# Fitting a nanobody to a Rieske domain

How do you grip a surface where greasy side chains sit among charges and exposed backbone? A binder has to cover the nonpolar parts while compensating the polar ones for the water they lose. Here that surface is a patch of strands and loops on a Rieske domain-containing protein from Thermoplasmatales, and the binder is a nanobody.

Target sequence: MTWRKILGIKALENSGNHVSINLGDGKVVFITKQNGKLYGINGICSHLKCILGNVSEDGKHVICPCHNAKFELDTGKMVEPPFIAPQTPMEKYTLETYNLREEGNFIEIEE

Starting nanobody: EVQLVESGGGVVQPGGSLRLSCAASGFTGSILIMYWYRQAAGIERELIASIFYNGFAQYVDSVKGRFTISRDNSENTMYLQMNSLRAEDTGLYYCASYGIIGNIIIGGYPKYWGQGTLVTVSS

Computed backbone of the complex, before any changes:
Amino acid sequence: MTWRKILGIKALENSGNHVSINLGDGKVVFITKQNGKLYGINGICSHLKCILGNVSEDGKHVICPCHNAKFELDTGKMVEPPFIAPQTPMEKYTLETYNLREEGNFIEIEE
Amino acid sequence: EVQLVESGGGVVQPGGSLRLSCAASGFTGSILIMYWYRQAAGIERELIASIFYNGFAQYVDSVKGRFTISRDNSENTMYLQMNSLRAEDTGLYYCASYGIIGNIIIGGYPKYWGQGTLVTVSS
């Protein structure tokens, strides 16, 4: 169980408190800070692999830009399907979540 | 500096086939995911297929089984093989990609777009 530095805190703030980070090996994490809490979620939408980039106005969901699928930040569960409705049940689209922490001037991800 | 250039569009009868290409240049690293969009007259652009750098592909239901997306990473080129074409496939086809700053990926709508290549399916 290790923690990996992935982003400076100032870089997150300068990006409007949300950003997607290429971790390598095909992994992308979407990072956001909402009401003082850090969230990390798979940054690749499970529907058509669009890169996540926006948090909903309520600060609790991330919205895929391509077909508006909506996911809970804290669980990764799809709560609104894409407007092009898939044949597959919504629970198969759940996105992985990650533990993040602030350590010094950096954000770290638990691996 | 970054450019995406589509080619391969044309006029084809229903049931016919076309192969589209998208040549990418000016990127400063691996392109993690590339996209095909299409736009019929009077309609917003719609994403129809995506392909991950390792060849994993996804499709909207309306094209699944008829279209095949592929990529050649050594040439930075993406392809769309379109078979069993229908009148509703008529439109302007775009390739697209996201923006990159170091390890930061700019999510949301794709930042880079080609000019489009026209596909006309007419009887």

All structures and binding effects here are computed, not measured. Numbering runs sequentially along each chain, and residues belong to the binder unless labelled as the target's. Each design modifies the baseline, the best sequence so far.

## Q58S+G107T

Gln58, in the CDR2 loop, rests against target Leu48 and Lys49, while Gly107 in CDR3 grazes target residues 51–53. Predicted affinity following Q58S+G107T is maintained, and the baseline stays.

Ser58 keeps only target Lys49, Thr107 meets target Leu52, and Gly108 loses a backbone hydrogen bond to target Ile51. Gains and losses may cancel.

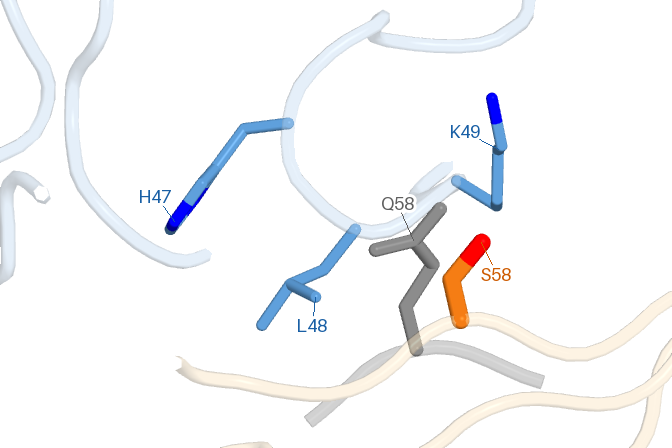
Q58S beside target Leu48 and Lys49, with the old side chain gray, the new one orange and target residues blue. The close-ups each come from a single predicted structure, whose polar contacts are dashed; the text goes by what most predictions agree on, which may be fewer bonds.

## I33W+F56W

Ile33 in CDR1 and Phe56 in CDR2 both touch target Lys49. Predicted affinity for this variant goes up, making it the baseline.

Trp33 reaches target Ile44 as well as Lys49, while Trp56 has no lasting contact. Broader coverage from position 33 could explain the gain, though neither mutation is tested alone.

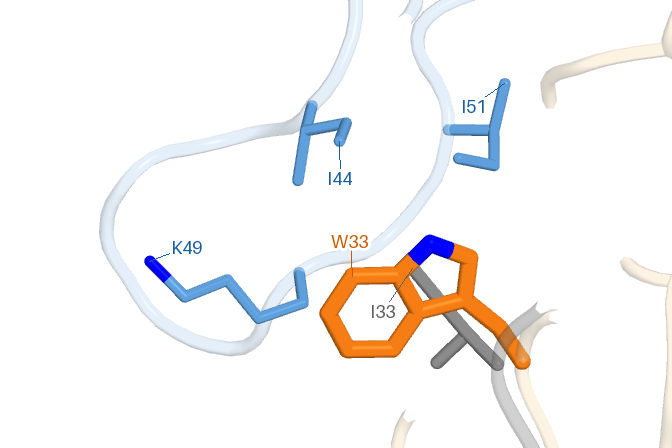
I33W with target Ile44, Lys49 and Ile51.

## W33I+Y98G

Trp33 covers target Ile44 and Lys49, and Tyr98 in CDR3 lies against target Ile51, hydrogen-bonding to its backbone. The computed outcome against the baseline is a large loss.

The variant cannot be placed reliably. Removing two aromatic side chains probably strips away too much packing.

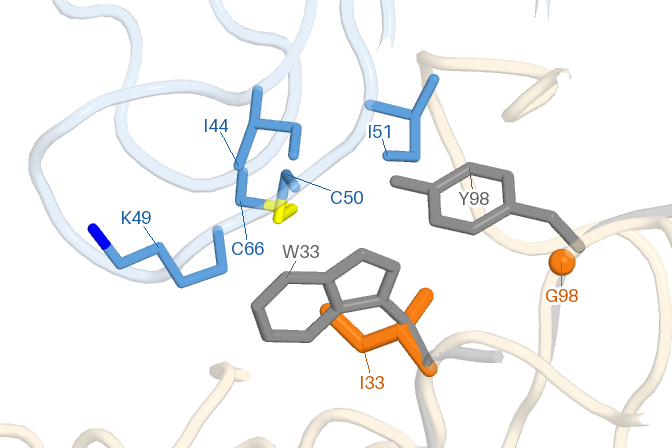
W33I+Y98G laid onto the baseline pose, near target Ile44, Lys49 and Ile51.

## N103L+I105F

In CDR3, Asn103 and Ile105 pair backbone to backbone with target Asn22 and Ser20, respectively. Asn103 also bonds to target Ile6, and Ile105 nestles among target Asn22, Val28 and Ile51. With these mutations, modelled affinity falls sharply.

No dependable pose emerges. Leucine lacks a polar side chain, and phenylalanine may crowd the paired strands.

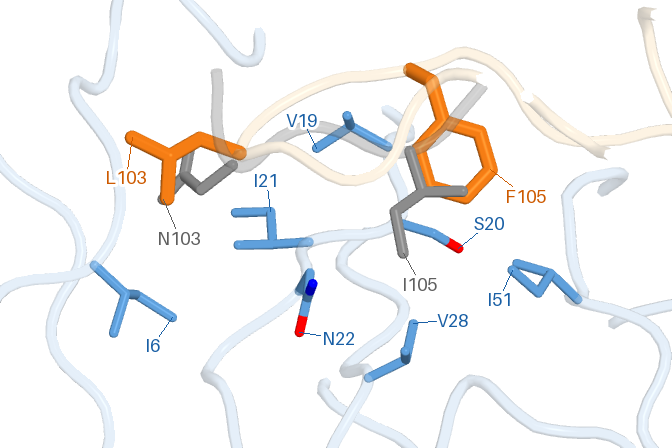
N103L+I105F with target Ile6, Ser20, Asn22 and Val28.

## W33I+Y98P

Trp33, on target Ile44 and Lys49, reverts to isoleucine, and Tyr98, on target Ile51, becomes proline. The variant is predicted to bind far less tightly than the baseline.

Its position is unresolved. Proline cannot supply tyrosine's hydrogen bond and may distort the base of CDR3.

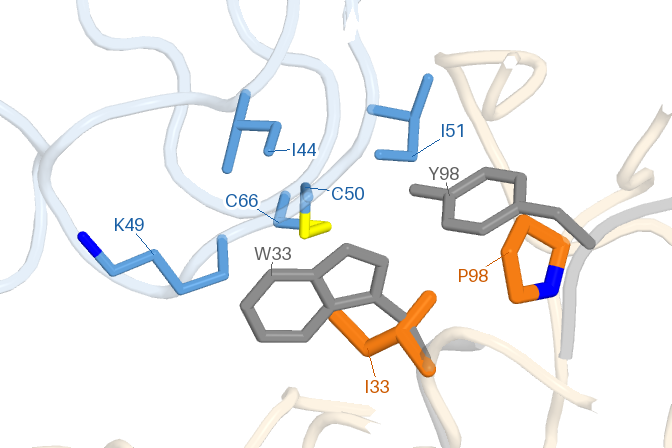
W33I+Y98P overlaid on the baseline pose, beside target Ile44, Lys49 and Ile51.

## F52D+Y59H

In CDR2, Phe52 contacts target Gly26 and Tyr59 skims target Leu48. Expected affinity after these mutations is about level, so the baseline stands.

Asp52 has no steady partner, His59 remains marginal, and Trp33 loses target Ile44. The contacts do not explain why this costs so little.

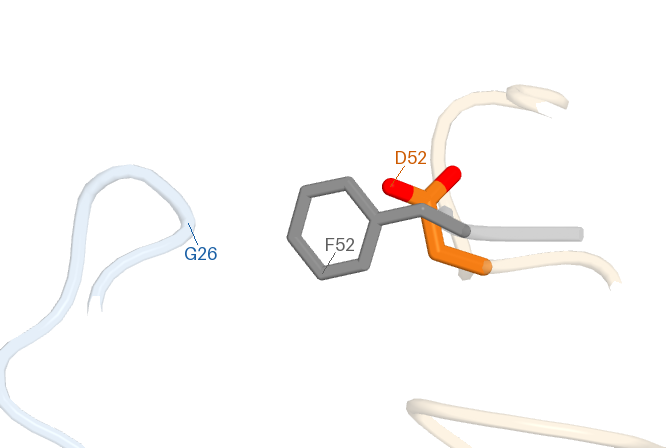
F52D near target Gly26.

## Q58D+Y98P

Gln58 leans on target Leu48 and Lys49, and Tyr98 holds target Ile51. Predicted affinity for the variant goes down.

There is no trustworthy pose to inspect. Proline at 98 is again a suspect, but its effect cannot be separated from the aspartate's.

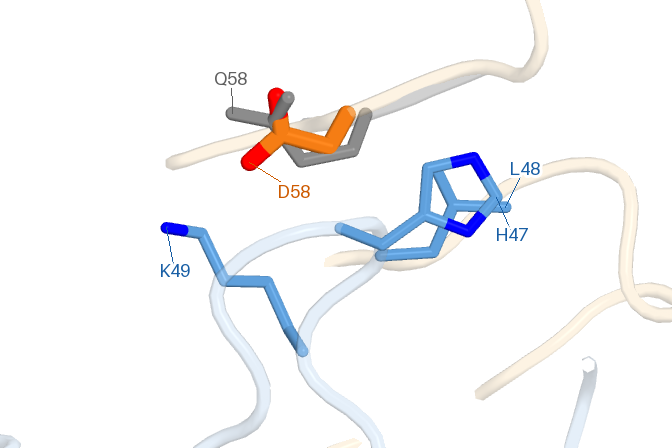
Q58D with target His47, Leu48 and Lys49.

## I104E+G107I

Ile104 in CDR3 sits on target Leu7, Val19 and Ile21, while Gly107 brushes target residues 51–53. The modelled outcome is a heavy loss relative to the baseline.

The binding geometry is uncertain. Burying glutamate on that greasy patch is probably costly, and Ile107 may add strain.

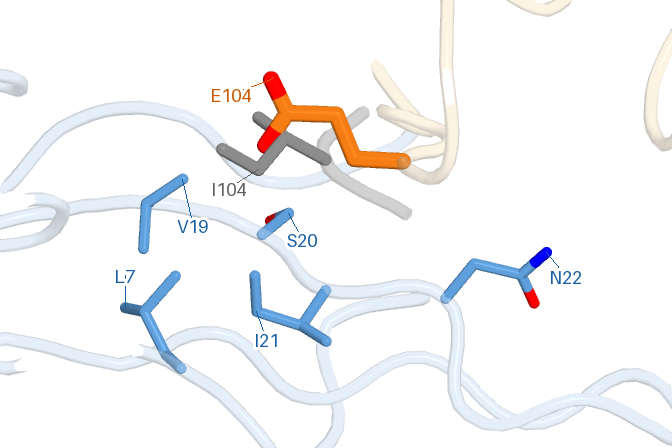
I104E placed on the baseline pose, facing target Leu7, Val19 and Ile21.

## I105W+G108M

These CDR3 positions share backbone hydrogen bonds with target Ser20 and Ile51, respectively. When both side chains grow, computed affinity falls steeply.

No convincing complex results. Tryptophan may not fit, and methionine may disfavor a backbone shape that glycine allows.

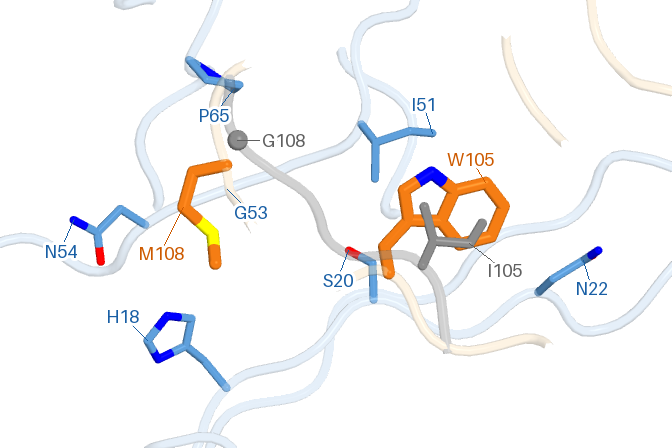
I105W+G108M with target Ser20, Asn22 and Ile51.

## W33Y+I104L

Trp33 meets target Ile44 and Lys49, and Ile104 covers target Leu7, Val19 and Ile21. This variant is expected to bind about as tightly as the baseline, which is retained.

Tyr33 keeps both partners, Leu104 drops only target Leu7, and Asn103 loses its bond to target Ile6. Similar chemistry seems to preserve enough of the fit.

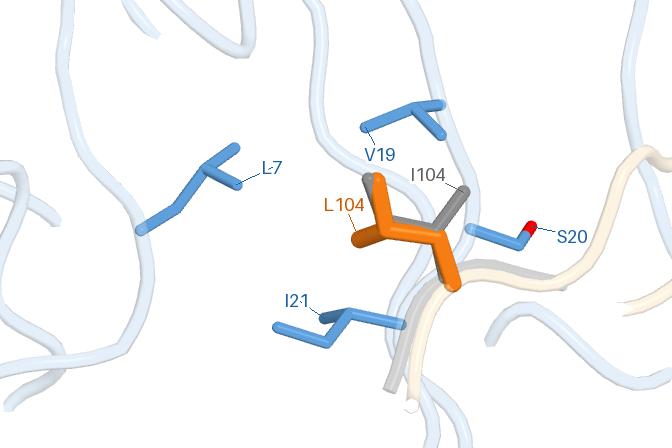
I104L with target Leu7, Val19 and Ile21.

## L32N+Y35L

In CDR1, Leu32 scarcely reaches target Asn22, while Tyr35 contacts target Lys49 and Cys50 and hydrogen-bonds to that lysine's backbone. Predicted affinity following the pair decreases greatly.

Without a reliable pose, the loss of tyrosine's ring and hydroxyl is only a plausible cause.

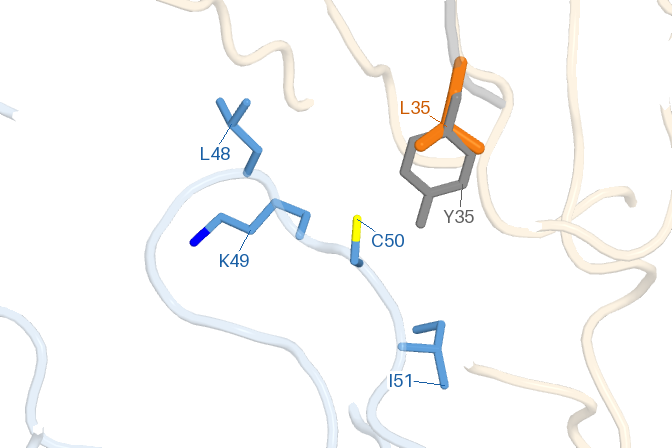
Y35L superimposed on the baseline pose, near target Lys49 and Cys50.

## Q58D+I106L

Gln58 touches target Leu48 and Lys49, whereas Ile106 in CDR3 has no stable contact. Computed affinity goes up, and this becomes the baseline.

Asp58 forms a salt bridge with target Lys49, and Leu106 stays unengaged. The charge pair is the likelier contributor, which suggests that proline drove the earlier Q58D+Y98P loss.

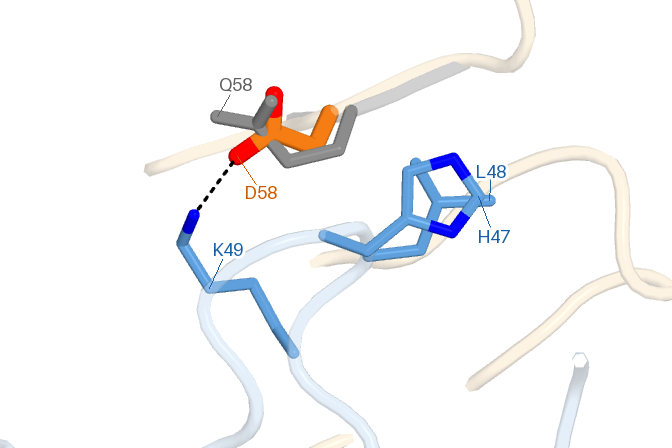
Q58D beside target Leu48 and Lys49.

## W33L+G107Q

Trp33 now lies across target Gly26, Val28, Ile44 and Ile51, and Gly107 still grazes target residues 51–53. The predicted outcome is a gain, and both mutations join the baseline.

Leu33 fits against target Ile44, Lys49 and Ile51, Gln107 hydrogen-bonds to target His18, and Phe52 picks up target Ile44 and Lys49. Together these apparently outweigh losses that include Gly108's backbone bond.

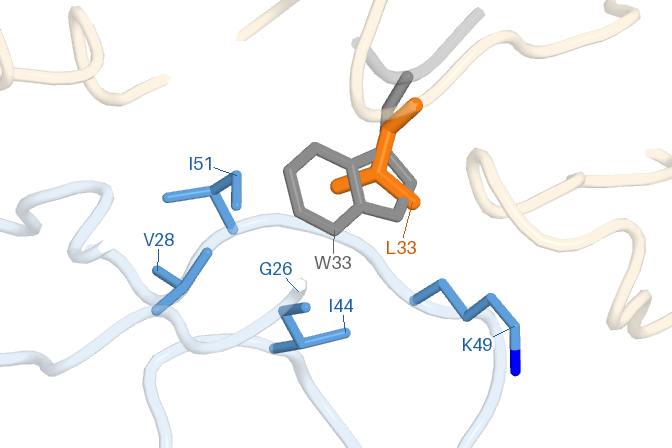
W33L among target Val28, Ile44, Lys49 and Ile51.

## I100D+I105T

Ile100 in CDR3 lightly touches target Asn22, and Ile105 bonds to target Ser20 while contacting target Asn22, Val28 and Ile51. With both made polar, modelled affinity falls a long way.

Asp100 finds no partner, Thr105 merely skims target Val19, and Asn103 loses both hydrogen bonds. Strand pairing may depend on hydrophobic support from position 105.

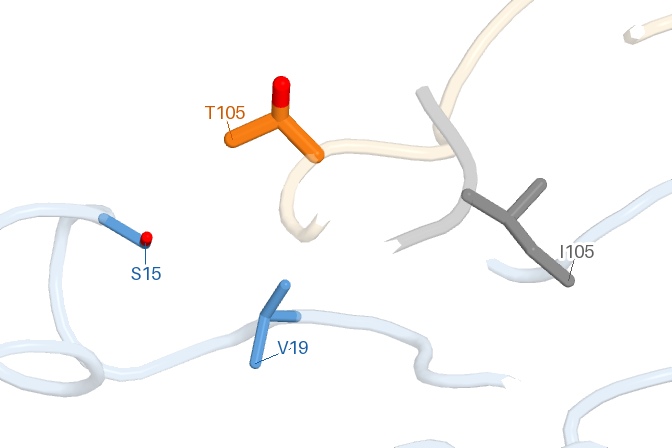
I105T near target Ser15 and Val19, with the old binder laid onto the new pose.

## L33I+Q107G

Leu33, on target Ile44, Lys49 and Ile51, and Gln107, bonded to target His18, return to their starting identities. The variant is predicted to bind much less tightly than the baseline.

Ile33 misses target Ile51 and the bond to target His18 disappears, although Gly108 regains its backbone bond. Either reversion could be responsible.

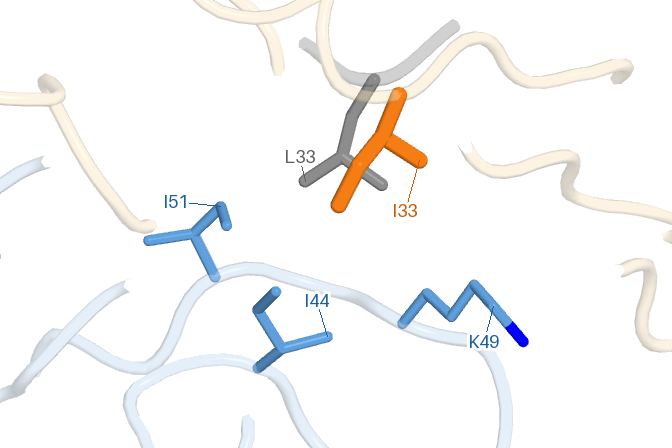
L33I with target Ile44, Lys49 and Ile51.

## L32T+S50W

Leu32 brushes target Asn22, Gly26 and Val28. Ser50 in CDR2 bonds to the backbone of target Leu48 and touches target Lys49. Expected affinity decreases from the baseline.

Thr32 gains a hydrogen bond to target Asn22, but Trp50 loses serine's bond, and Leu33 parts from target Lys49 and Ile51. The bulky ring probably disturbs its neighbors.

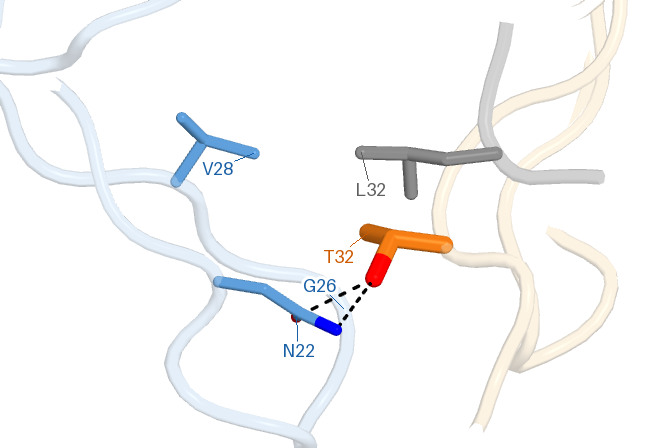
L32T with target Asn22, Gly26 and Val28.

## Y53W+Y98N

Tyr53 in CDR2 rests on target Gly26, and Tyr98 grips target Ile51. Predicted affinity for this variant goes down.

Both replacements hardly reach those partners, and new contacts from Leu32 and Gln107 do not compensate. Asparagine is probably too short to replace Tyr98.

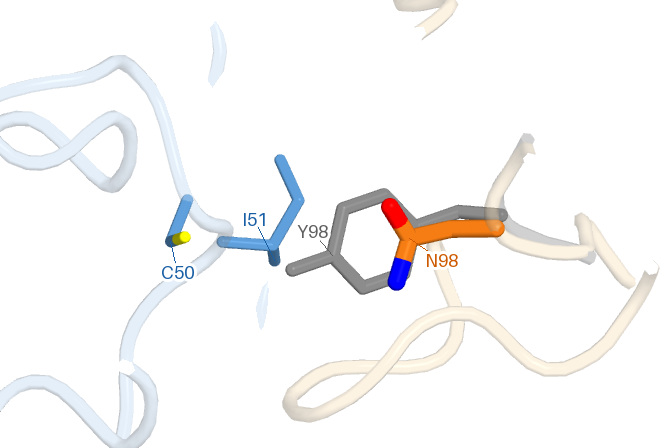
Y98N beside target Cys50 and Ile51.

## What this target wants

The best design comes from the W33L+G107Q step and carries I33L+F56W+Q58D+I106L+G107Q relative to the start. Its predicted binding is far better, with moderate confidence in the modelled interface.

Final nanobody: EVQLVESGGGVVQPGGSLRLSCAASGFTGSILLMYWYRQAAGIERELIASIFYNGWADYVDSVKGRFTISRDNSENTMYLQMNSLRAEDTGLYYCASYGIIGNIILQGYPKYWGQGTLVTVSS

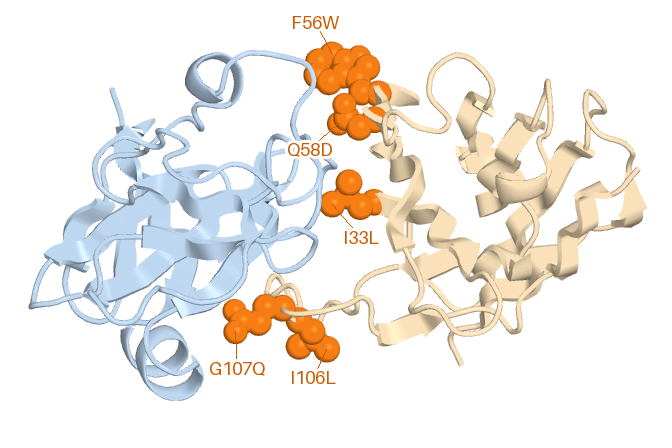
The final complex, with the target pale blue, the binder pale orange and side chains that differ from the start as orange spheres.

Along the target's strand, the predictions favor backbone pairing through Asn103 and Ile105, an aliphatic residue at 104, and Gln107 reaching target His18. Around target Lys49, they favor leucine at 33 for packing and aspartate at 58 for charge, with Tyr35, Ser50 and Tyr98 hydrogen-bonding to the target loop's backbone. Because the mutations come in pairs, these individual preferences are inferences.

Positions 52 and 59 appear more forgiving. The predictions argue against charge at 104, aromatic or polar replacements at 105, bulk at 50, and giving up the tyrosines at 35 and 98.